Interviewer: The target is a bacterial DUF1508 domain-containing protein, with this sequence: MAHKFKITAAKNGEFTAKFVYNSETMVWSENYKSKASAQNCIESIKKNAPSAAIVDLTKGEEGKGYRFEIAASKDGQTFVRFVAANNETMVRSETYKSKSSAKNCIKSVQERGPKAETVDEA

The starting design is a 65-residue minibinder: GPASLSEDDREDLQEDITLARQNLPPEEAAQFERMFREAYANPPSEKLDKEMEVQGKLEAAIKAQ

Co-folded model of the target and the binder:
């Protein structure tokens, strides 16, 4: 079983874009009103993630444009966002206890995402 | 895979091992250390997925404490 993107139903007839490995959701979007918007999010990730900068906010780094951000949560754990050039968050991860896990999440999206199939489960 | 790890890989591997040691009983932490070292012995393309699988199992084991 491989990496895939999914479009899943959310509350109120909305849709979530997800990147998954086997049964584990690695990153997910906010809810979109349409499947087309969720699909556009996925295509933008596939296009822009491989060359995106990795910005470690926990080290005080700054960045612009399409980028991954490694951030600290309020409880001191680490999570990842993929951020568009307009500074809107496209997807985010769960919190991890180690930065190594956050880094691997980023690498997985960059290296596995472009070839992953998209499955409409909504 | 390669005979040596990059400095970043060594640091990441040690972080994984340290997390296991800090959160699990010694015998269980030692099992995770072996699993991580086995993952890191793979070629880079396979190492990523195998390491992430072990990281996921570690997170679950810690939560079960």
């Amino acid at each position: 079983m491989a990496h895939k993107f999914k479009i899943t139903a959310a509350k109120n007839g909305e849709f979530t874009a997800k990147f998954v490995y086997n049964s584990e959701t690695m990153v997910w979007s906010e809810n979109y009103k349409s499947k087309a918007s969720a699909q556009n999010c996925i295509e933008s990730i596939k296009k822009n993630a491989p060359s995106a900068a990795i910005v470690d906010l926990t080290k005080g780094e700054e960045g612009k444009g399409y980028r991954f951000e490694i951030a600290a949560s309020k409880d001191g754990q680490t999570f990842v966002r993929f951020v568009a050039a307009n500074n809107e968050t496209m997807v985010r991860s769960e919190t991890y206890k180690s930065k190594s896990s956050a880094k691997n999440c980023i690498k997985s999206v960059q290296e596995r995402g472009p070839k992953a199939e998209t499955v409409d489960e909504a | 895979g390669p005979a040596s790890l990059s400095e970043d890989d060594r640091e990441d591997l040690q972080e994984d091992i340290t997390l296991a040691r800090q959160n699990l009983p010694p015998e269980e932490a030692a099992q995770f250390e072996r699993m991580f070292r086995e993952a890191y012995a793979n070629p880079p393309s396979e190492k990523l997925d195998k390491e992430m699988e072990v990281q996921g199992k570690l997170e679950a084991a810690i939560k079960a404490q």

Where does it sit?

Designer: Mainly against a target helix running from Lys99 to Arg112, rich in lysines and serines. Binder helix 1 lies near its start. Binder helix 3 runs along it and also reaches the target's loop residue Lys97 and strand residues Tyr21 and Met26. Every structure, gain, loss and unchanged result here is computed rather than measured.

Interviewer: What happens to the binder with tyrosine in place of Asp12 and asparagine in place of Glu59?

Designer: Predicted affinity falls, so the starting design remains the current lead. Tyrosine rests against target Lys99, Ser100 and Lys103 but cannot reproduce the aspartate's salt bridge to Lys103. The shorter Asn59 loses the glutamate's hydrogen bond to the backbone of target Lys97. Either loss could matter.

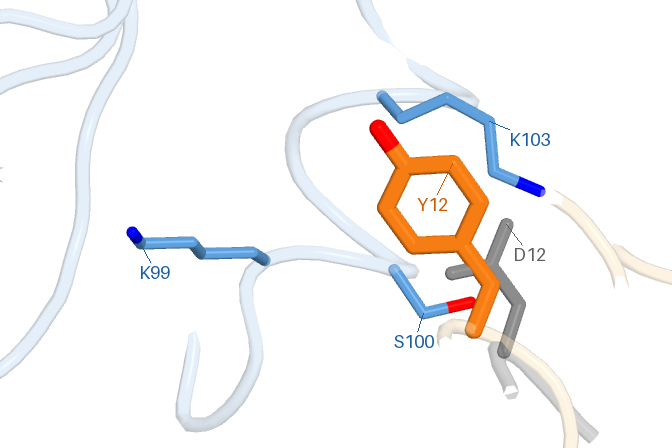
Tyrosine in place of Asp12 beside target Lys99, Ser100 and Lys103, with the old side chain gray, the new one orange and target residues blue. In every panel, a dashed line is a polar contact in that particular model; the text follows the consensus of the predictions, so the two can differ.

Interviewer: And methionine in place of Glu51, with lysine in place of Glu53?

Designer: That mutant comes out far behind in the prediction. Glu51 hydrogen-bonds to target Ser100 and Asn104, whereas methionine only grazes Asn104. Glu53 lies against target Tyr21 and hydrogen-bonds to it, while lysine finds no lasting partner. Removing acids may also weaken attraction to this positively charged site.

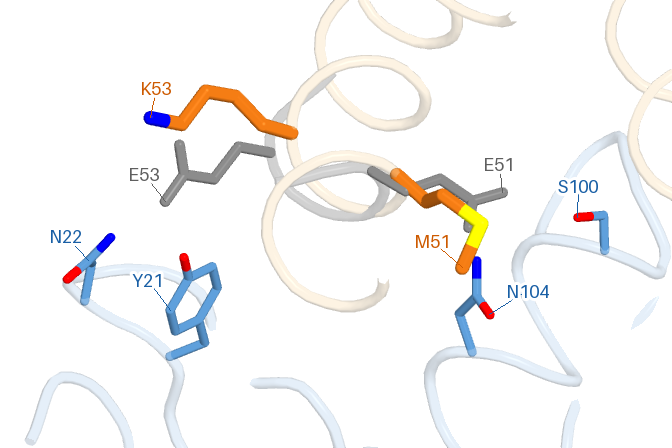
Methionine in place of Glu51 and lysine in place of Glu53, with target Tyr21, Asn22, Ser100 and Asn104.

Interviewer: What about glutamate in place of both Asp8 and Asp49?

Designer: Predicted affinity rises, and this becomes the current lead. Each side chain keeps its charge and grows by one carbon. Position 8, previously unengaged, now forms a salt bridge with target Lys103. Position 49 keeps its bridge to target Arg112 and adds packing against His3 and Tyr21. Extra reach plausibly helps at either position.

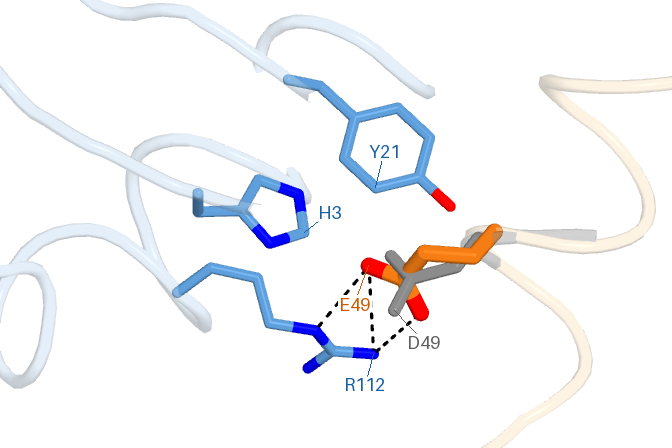
Glutamate in place of Asp49, with target His3, Tyr21 and Arg112.

Interviewer: How about isoleucine in place of Gly56 and arginine in place of Lys57?

Designer: The pair is predicted to be advantageous, and both join the current lead. Glycine has no side chain to offer, while isoleucine lays a branched hydrocarbon against target Tyr21 and Glu24. Binder Met52 also gains contact with Tyr21. Neither residue at 57 engages the target steadily, so isoleucine is the likelier contributor, though the effects are not separated.

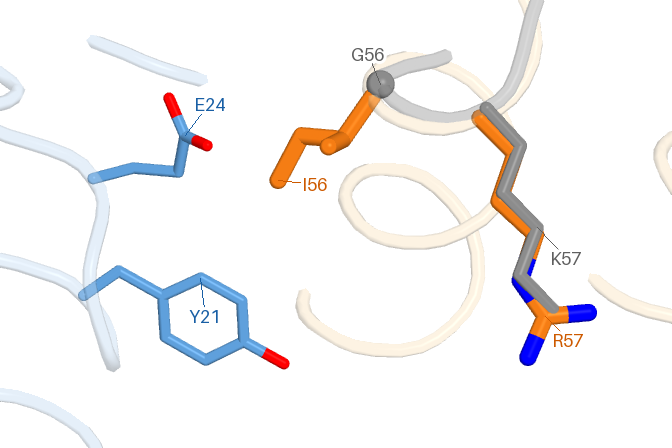
Isoleucine in place of Gly56 and arginine in place of Lys57, with target Tyr21 and Glu24.

Interviewer: Phenylalanine in place of Tyr40, and tryptophan in place of Glu59?

Designer: That is computed to be strongly unfavorable. Position 40, on binder helix 2, loses its hydroxyl and its faint contact with target Ser100. Tryptophan leans on target Tyr96 and Lys97 but gives up the hydrogen bond to the Lys97 backbone. The added bulk apparently cannot make up for the polar groups removed.

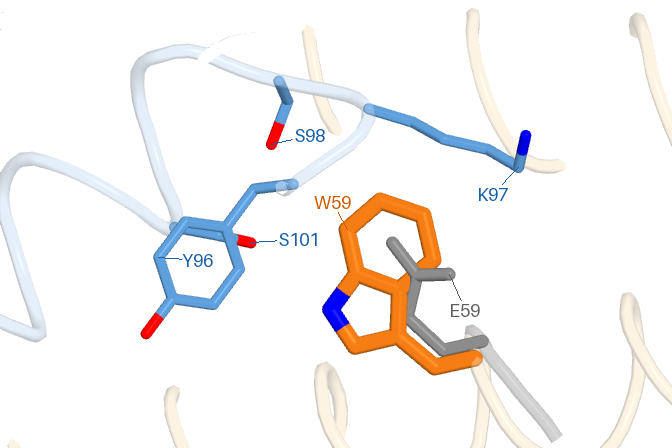
Tryptophan in place of Glu59, with target Tyr96, Lys97, Ser98 and Ser101.

Interviewer: What comes of asparagine in place of Asp12 and alanine in place of Asn42?

Designer: They are predicted to be tolerated, without a gain, so neither is kept. Asparagine, similar in size to aspartate, stays against target Ser100 and trades the Lys103 salt bridge for a hydrogen bond. Binder Glu8 loses its bridge too. Loop position 42 has no stable target contact either way.

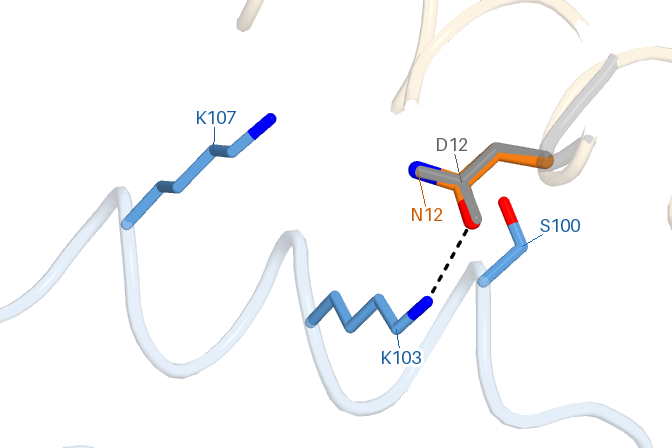
Asparagine in place of Asp12, with target Ser100, Lys103 and Lys107.

Interviewer: And tyrosine in place of Asp12, with tryptophan in place of Glu53?

Designer: Predicted affinity decreases sharply. Tyrosine touches target Ser100 and Lys103, but binder positions 8 and 12 lose their bridges to that lysine, although Glu51 gains one. Tryptophan merely brushes target Tyr21, where glutamate hydrogen-bonds to Tyr21 and Asn22. Large rings seem poor substitutes for these polar contacts.

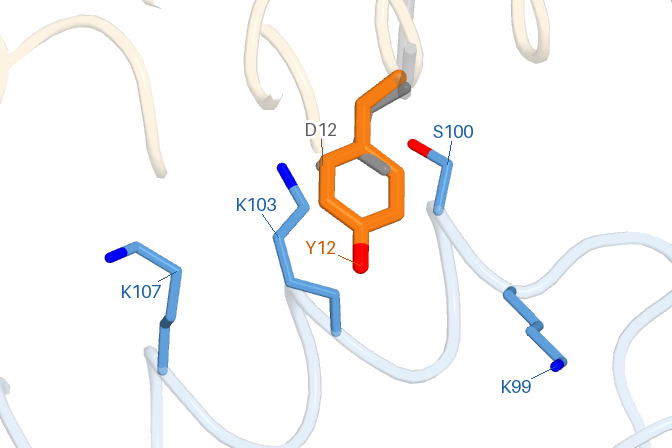
Tyrosine in place of Asp12, with target Lys99, Ser100, Lys103 and Lys107.

Interviewer: What about leucine in place of Asp12 and tyrosine in place of Glu15?

Designer: These are predicted to be severely damaging. In the current lead, Asp12 pairs with target Lys103, and Glu15 hydrogen-bonds to the backbone of target Lys99 and Ser100. A helix's first turn exposes backbone NH groups, which suit a carboxylate. The mutant cannot be placed reliably on the target, so its contacts are unknown.

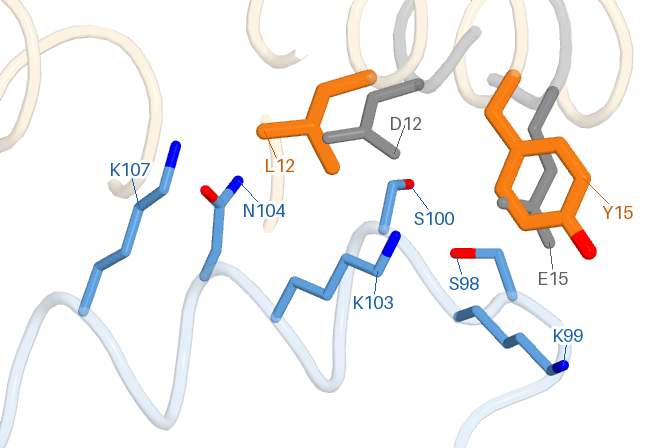
Leucine in place of Asp12 and tyrosine in place of Glu15, with target residues including Lys99, Ser100 and Lys103.

Interviewer: Asparagine in place of Asp12, with glutamine in place of Ile62?

Designer: Predicted affinity falls steeply, again without a trustworthy pose. Ile62 normally rests against target Lys97, whose long hydrocarbon stem can suit a nonpolar partner. Since Asn12 is tolerated alongside Ala42, suspicion falls on the polar glutamine, or on the combination.

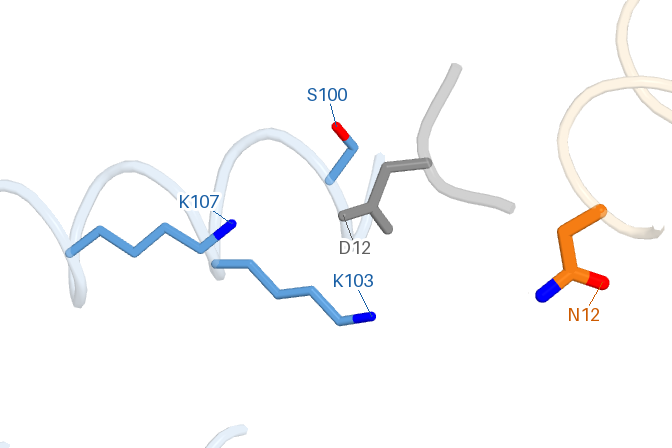
Asparagine in place of Asp12, with the mutant laid onto the current lead's pose beside target Ser100, Lys103 and Lys107.

Interviewer: How do glutamine in place of Asp16 and histidine in place of Gln55 fare?

Designer: They come out behind in the prediction. Position 16 keeps its hydrogen bond to target Ser100. Gln55 hydrogen-bonds to target Ser100 and Asn104, whereas histidine touches them and bonds to Ser101 instead. Binder Leu48 and Glu51 also lose interactions with Asn104, suggesting that the rigid ring may disturb this network.

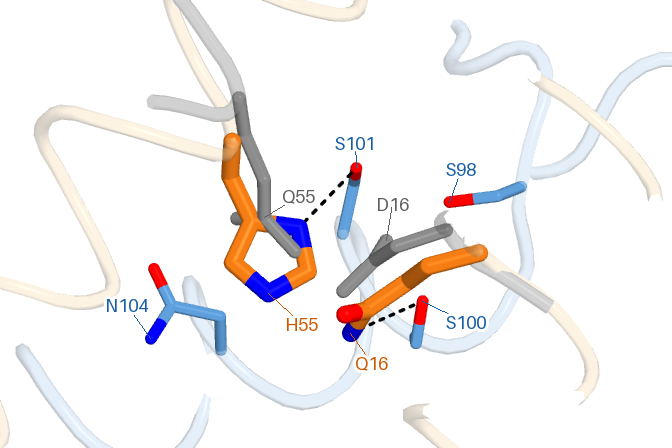
Glutamine in place of Asp16 and histidine in place of Gln55, with target Ser98, Ser100, Ser101 and Asn104.

Interviewer: And tryptophan in place of Asp12, with tyrosine in place of Glu15?

Designer: This pair is computed to be highly unfavorable. Tryptophan spreads across target Lys99, Ser100 and Lys103, but the salt bridges from binder positions 8 and 12 disappear. Tyr15 keeps the hydrogen bond to the target backbone at Lys99 and loses the one at Ser100. This patch appears to prefer compact polar groups.

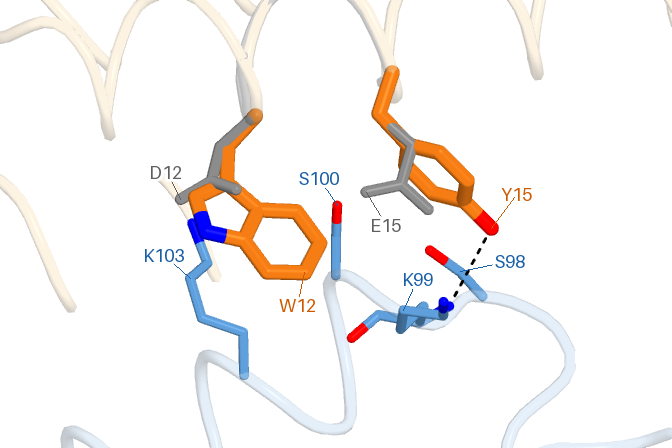
Tryptophan in place of Asp12 and tyrosine in place of Glu15, with the old binder laid onto the new pose beside target Ser98, Lys99, Ser100 and Lys103.

Interviewer: What about alanine in place of Lys50 and asparagine in place of Glu53?

Designer: Predicted affinity increases, making this mutant the current lead. Asn53 keeps the packing and hydrogen bond with target Tyr21, though not the bond to Asn22. Position 50 has no steady contact before or after. Elsewhere, binder Tyr40 gains a hydrogen bond to target Ser100, while binder Glu59 loses its packing against target Lys97 and sits near the like-charged Glu94. These mixed contacts do not clearly explain the gain.

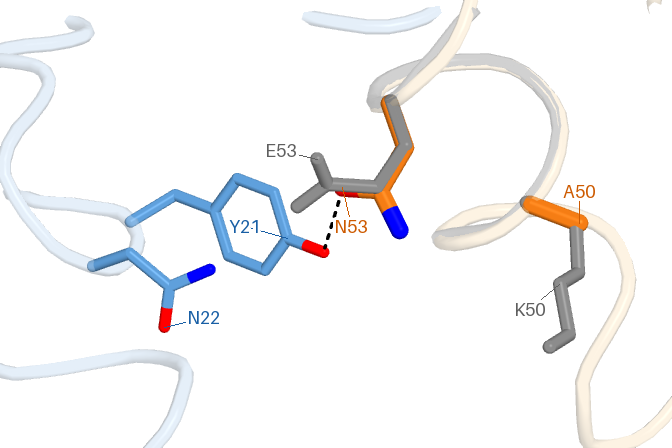
Alanine in place of Lys50 and asparagine in place of Glu53, with target Tyr21 and Asn22.

Interviewer: Lysine in place of Gln22, and valine in place of Glu51?

Designer: Predicted affinity is about unchanged, and the current lead stays. Binder position 22 remains unengaged. Valine only skims target Asn104, to which glutamate hydrogen-bonds, while binder Glu8 gains a salt bridge to target Lys107. The Glu51 bond therefore looks dispensable here, or is compensated.

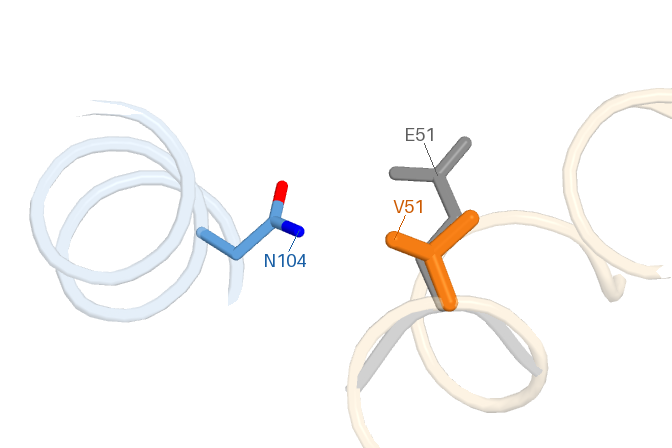
Valine in place of Glu51, with target Asn104.

Interviewer: How about asparagine in place of Asp12 with glutamate in place of Asn23?

Designer: The mutant comes out roughly level in the prediction and is not kept. Asn12 again swaps the salt bridge with target Lys103 for a hydrogen bond, and binder Glu8 loses hold of that lysine. Position 23 makes no lasting contact in either form.

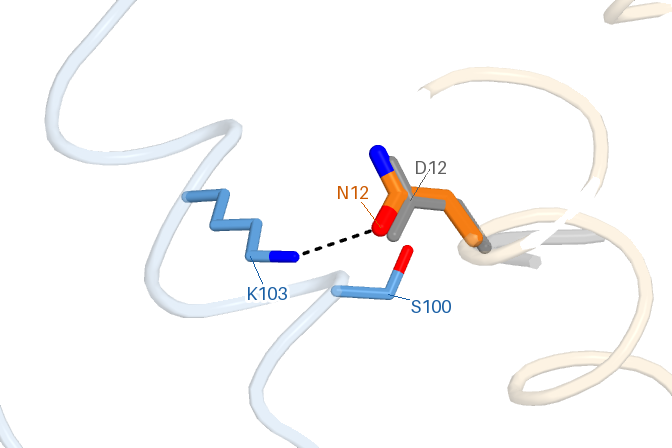
Asparagine in place of Asp12, with target Ser100 and Lys103.

Interviewer: And glutamate in place of Asn23, with glutamine in place of Glu28?

Designer: The pair is predicted to be tolerated, leaving the current lead as it is. These positions, on binder helices 1 and 2, have no steady target partner before or after, which fits a neutral result.

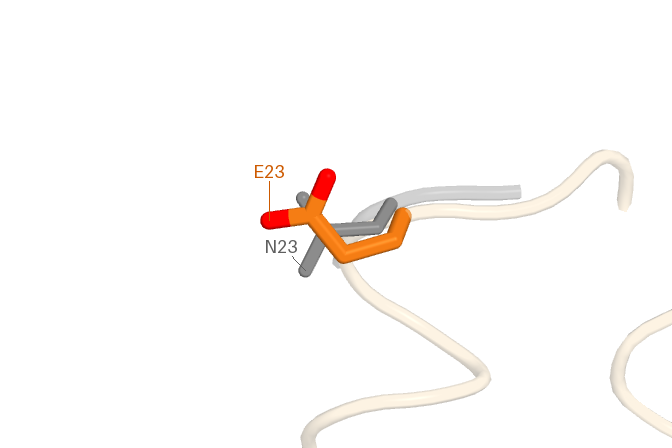
Glutamate in place of Asn23, with no target residue near enough to draw.

Interviewer: What about aspartate in place of Glu49 and glycine in place of Ile56?

Designer: Restoring those starting residues is predicted to be very damaging. Aspartate retains the bridge to target Arg112 and contact with Tyr21 but no longer reaches His3. Glycine gives up the packing against target Tyr21 and Glu24, and binder Met52 loses Tyr21 too. Covering these strands seems important, though the substitutions' shares are unknown.

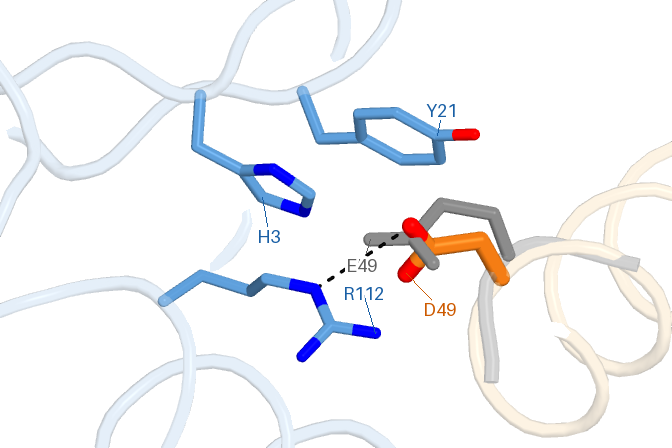
Aspartate in place of Glu49, with target His3, Tyr21 and Arg112.

Interviewer: Which design is best overall?

Designer: The one carrying Glu8, Glu49, Ala50, Asn53, Ile56 and Arg57. It comes out far ahead of the start in the prediction, with a confidently modelled interface. Its sequence is: GPASLSEEDREDLQEDITLARQNLPPEEAAQFERMFREAYANPPSEKLEAEMNVQIRLEAAIKAQ

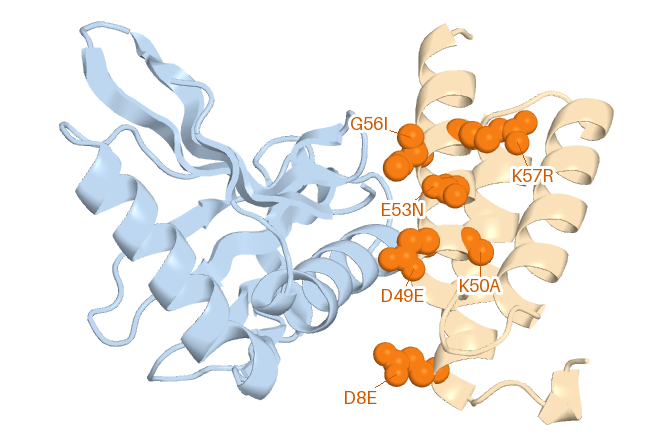
The whole final complex, with the target pale blue, the binder pale orange and side chains that differ from the start as orange spheres.

Interviewer: So what does this target want from a binder?

Designer: Because the substitutions come in pairs, individual preferences are inferences. Along the target helix, the predictions favor acidic and polar partners: binder Glu8 and Asp12 for Lys103, binder Glu15 for the backbone of Lys99 and Ser100, and binder Asp16, Tyr40 and Gln55 for hydrogen bonds around Ser100. Asparagine at 12 and valine at 51 can be tolerated.

They also favor nonpolar packing, with binder Leu48 on the target helix, Met52 and Ile56 over the strands, and Ile62 against target Lys97. Position 49 suits an acid long enough to span target His3, Tyr21 and Arg112, and position 53 a modest polar group that bonds to Tyr21. The predictions discourage bulky or hydrophobic replacements at binder positions 12 and 15, lysine or tryptophan at 53, histidine at 55, glycine at 56, asparagine or tryptophan at 59, and glutamine at 62.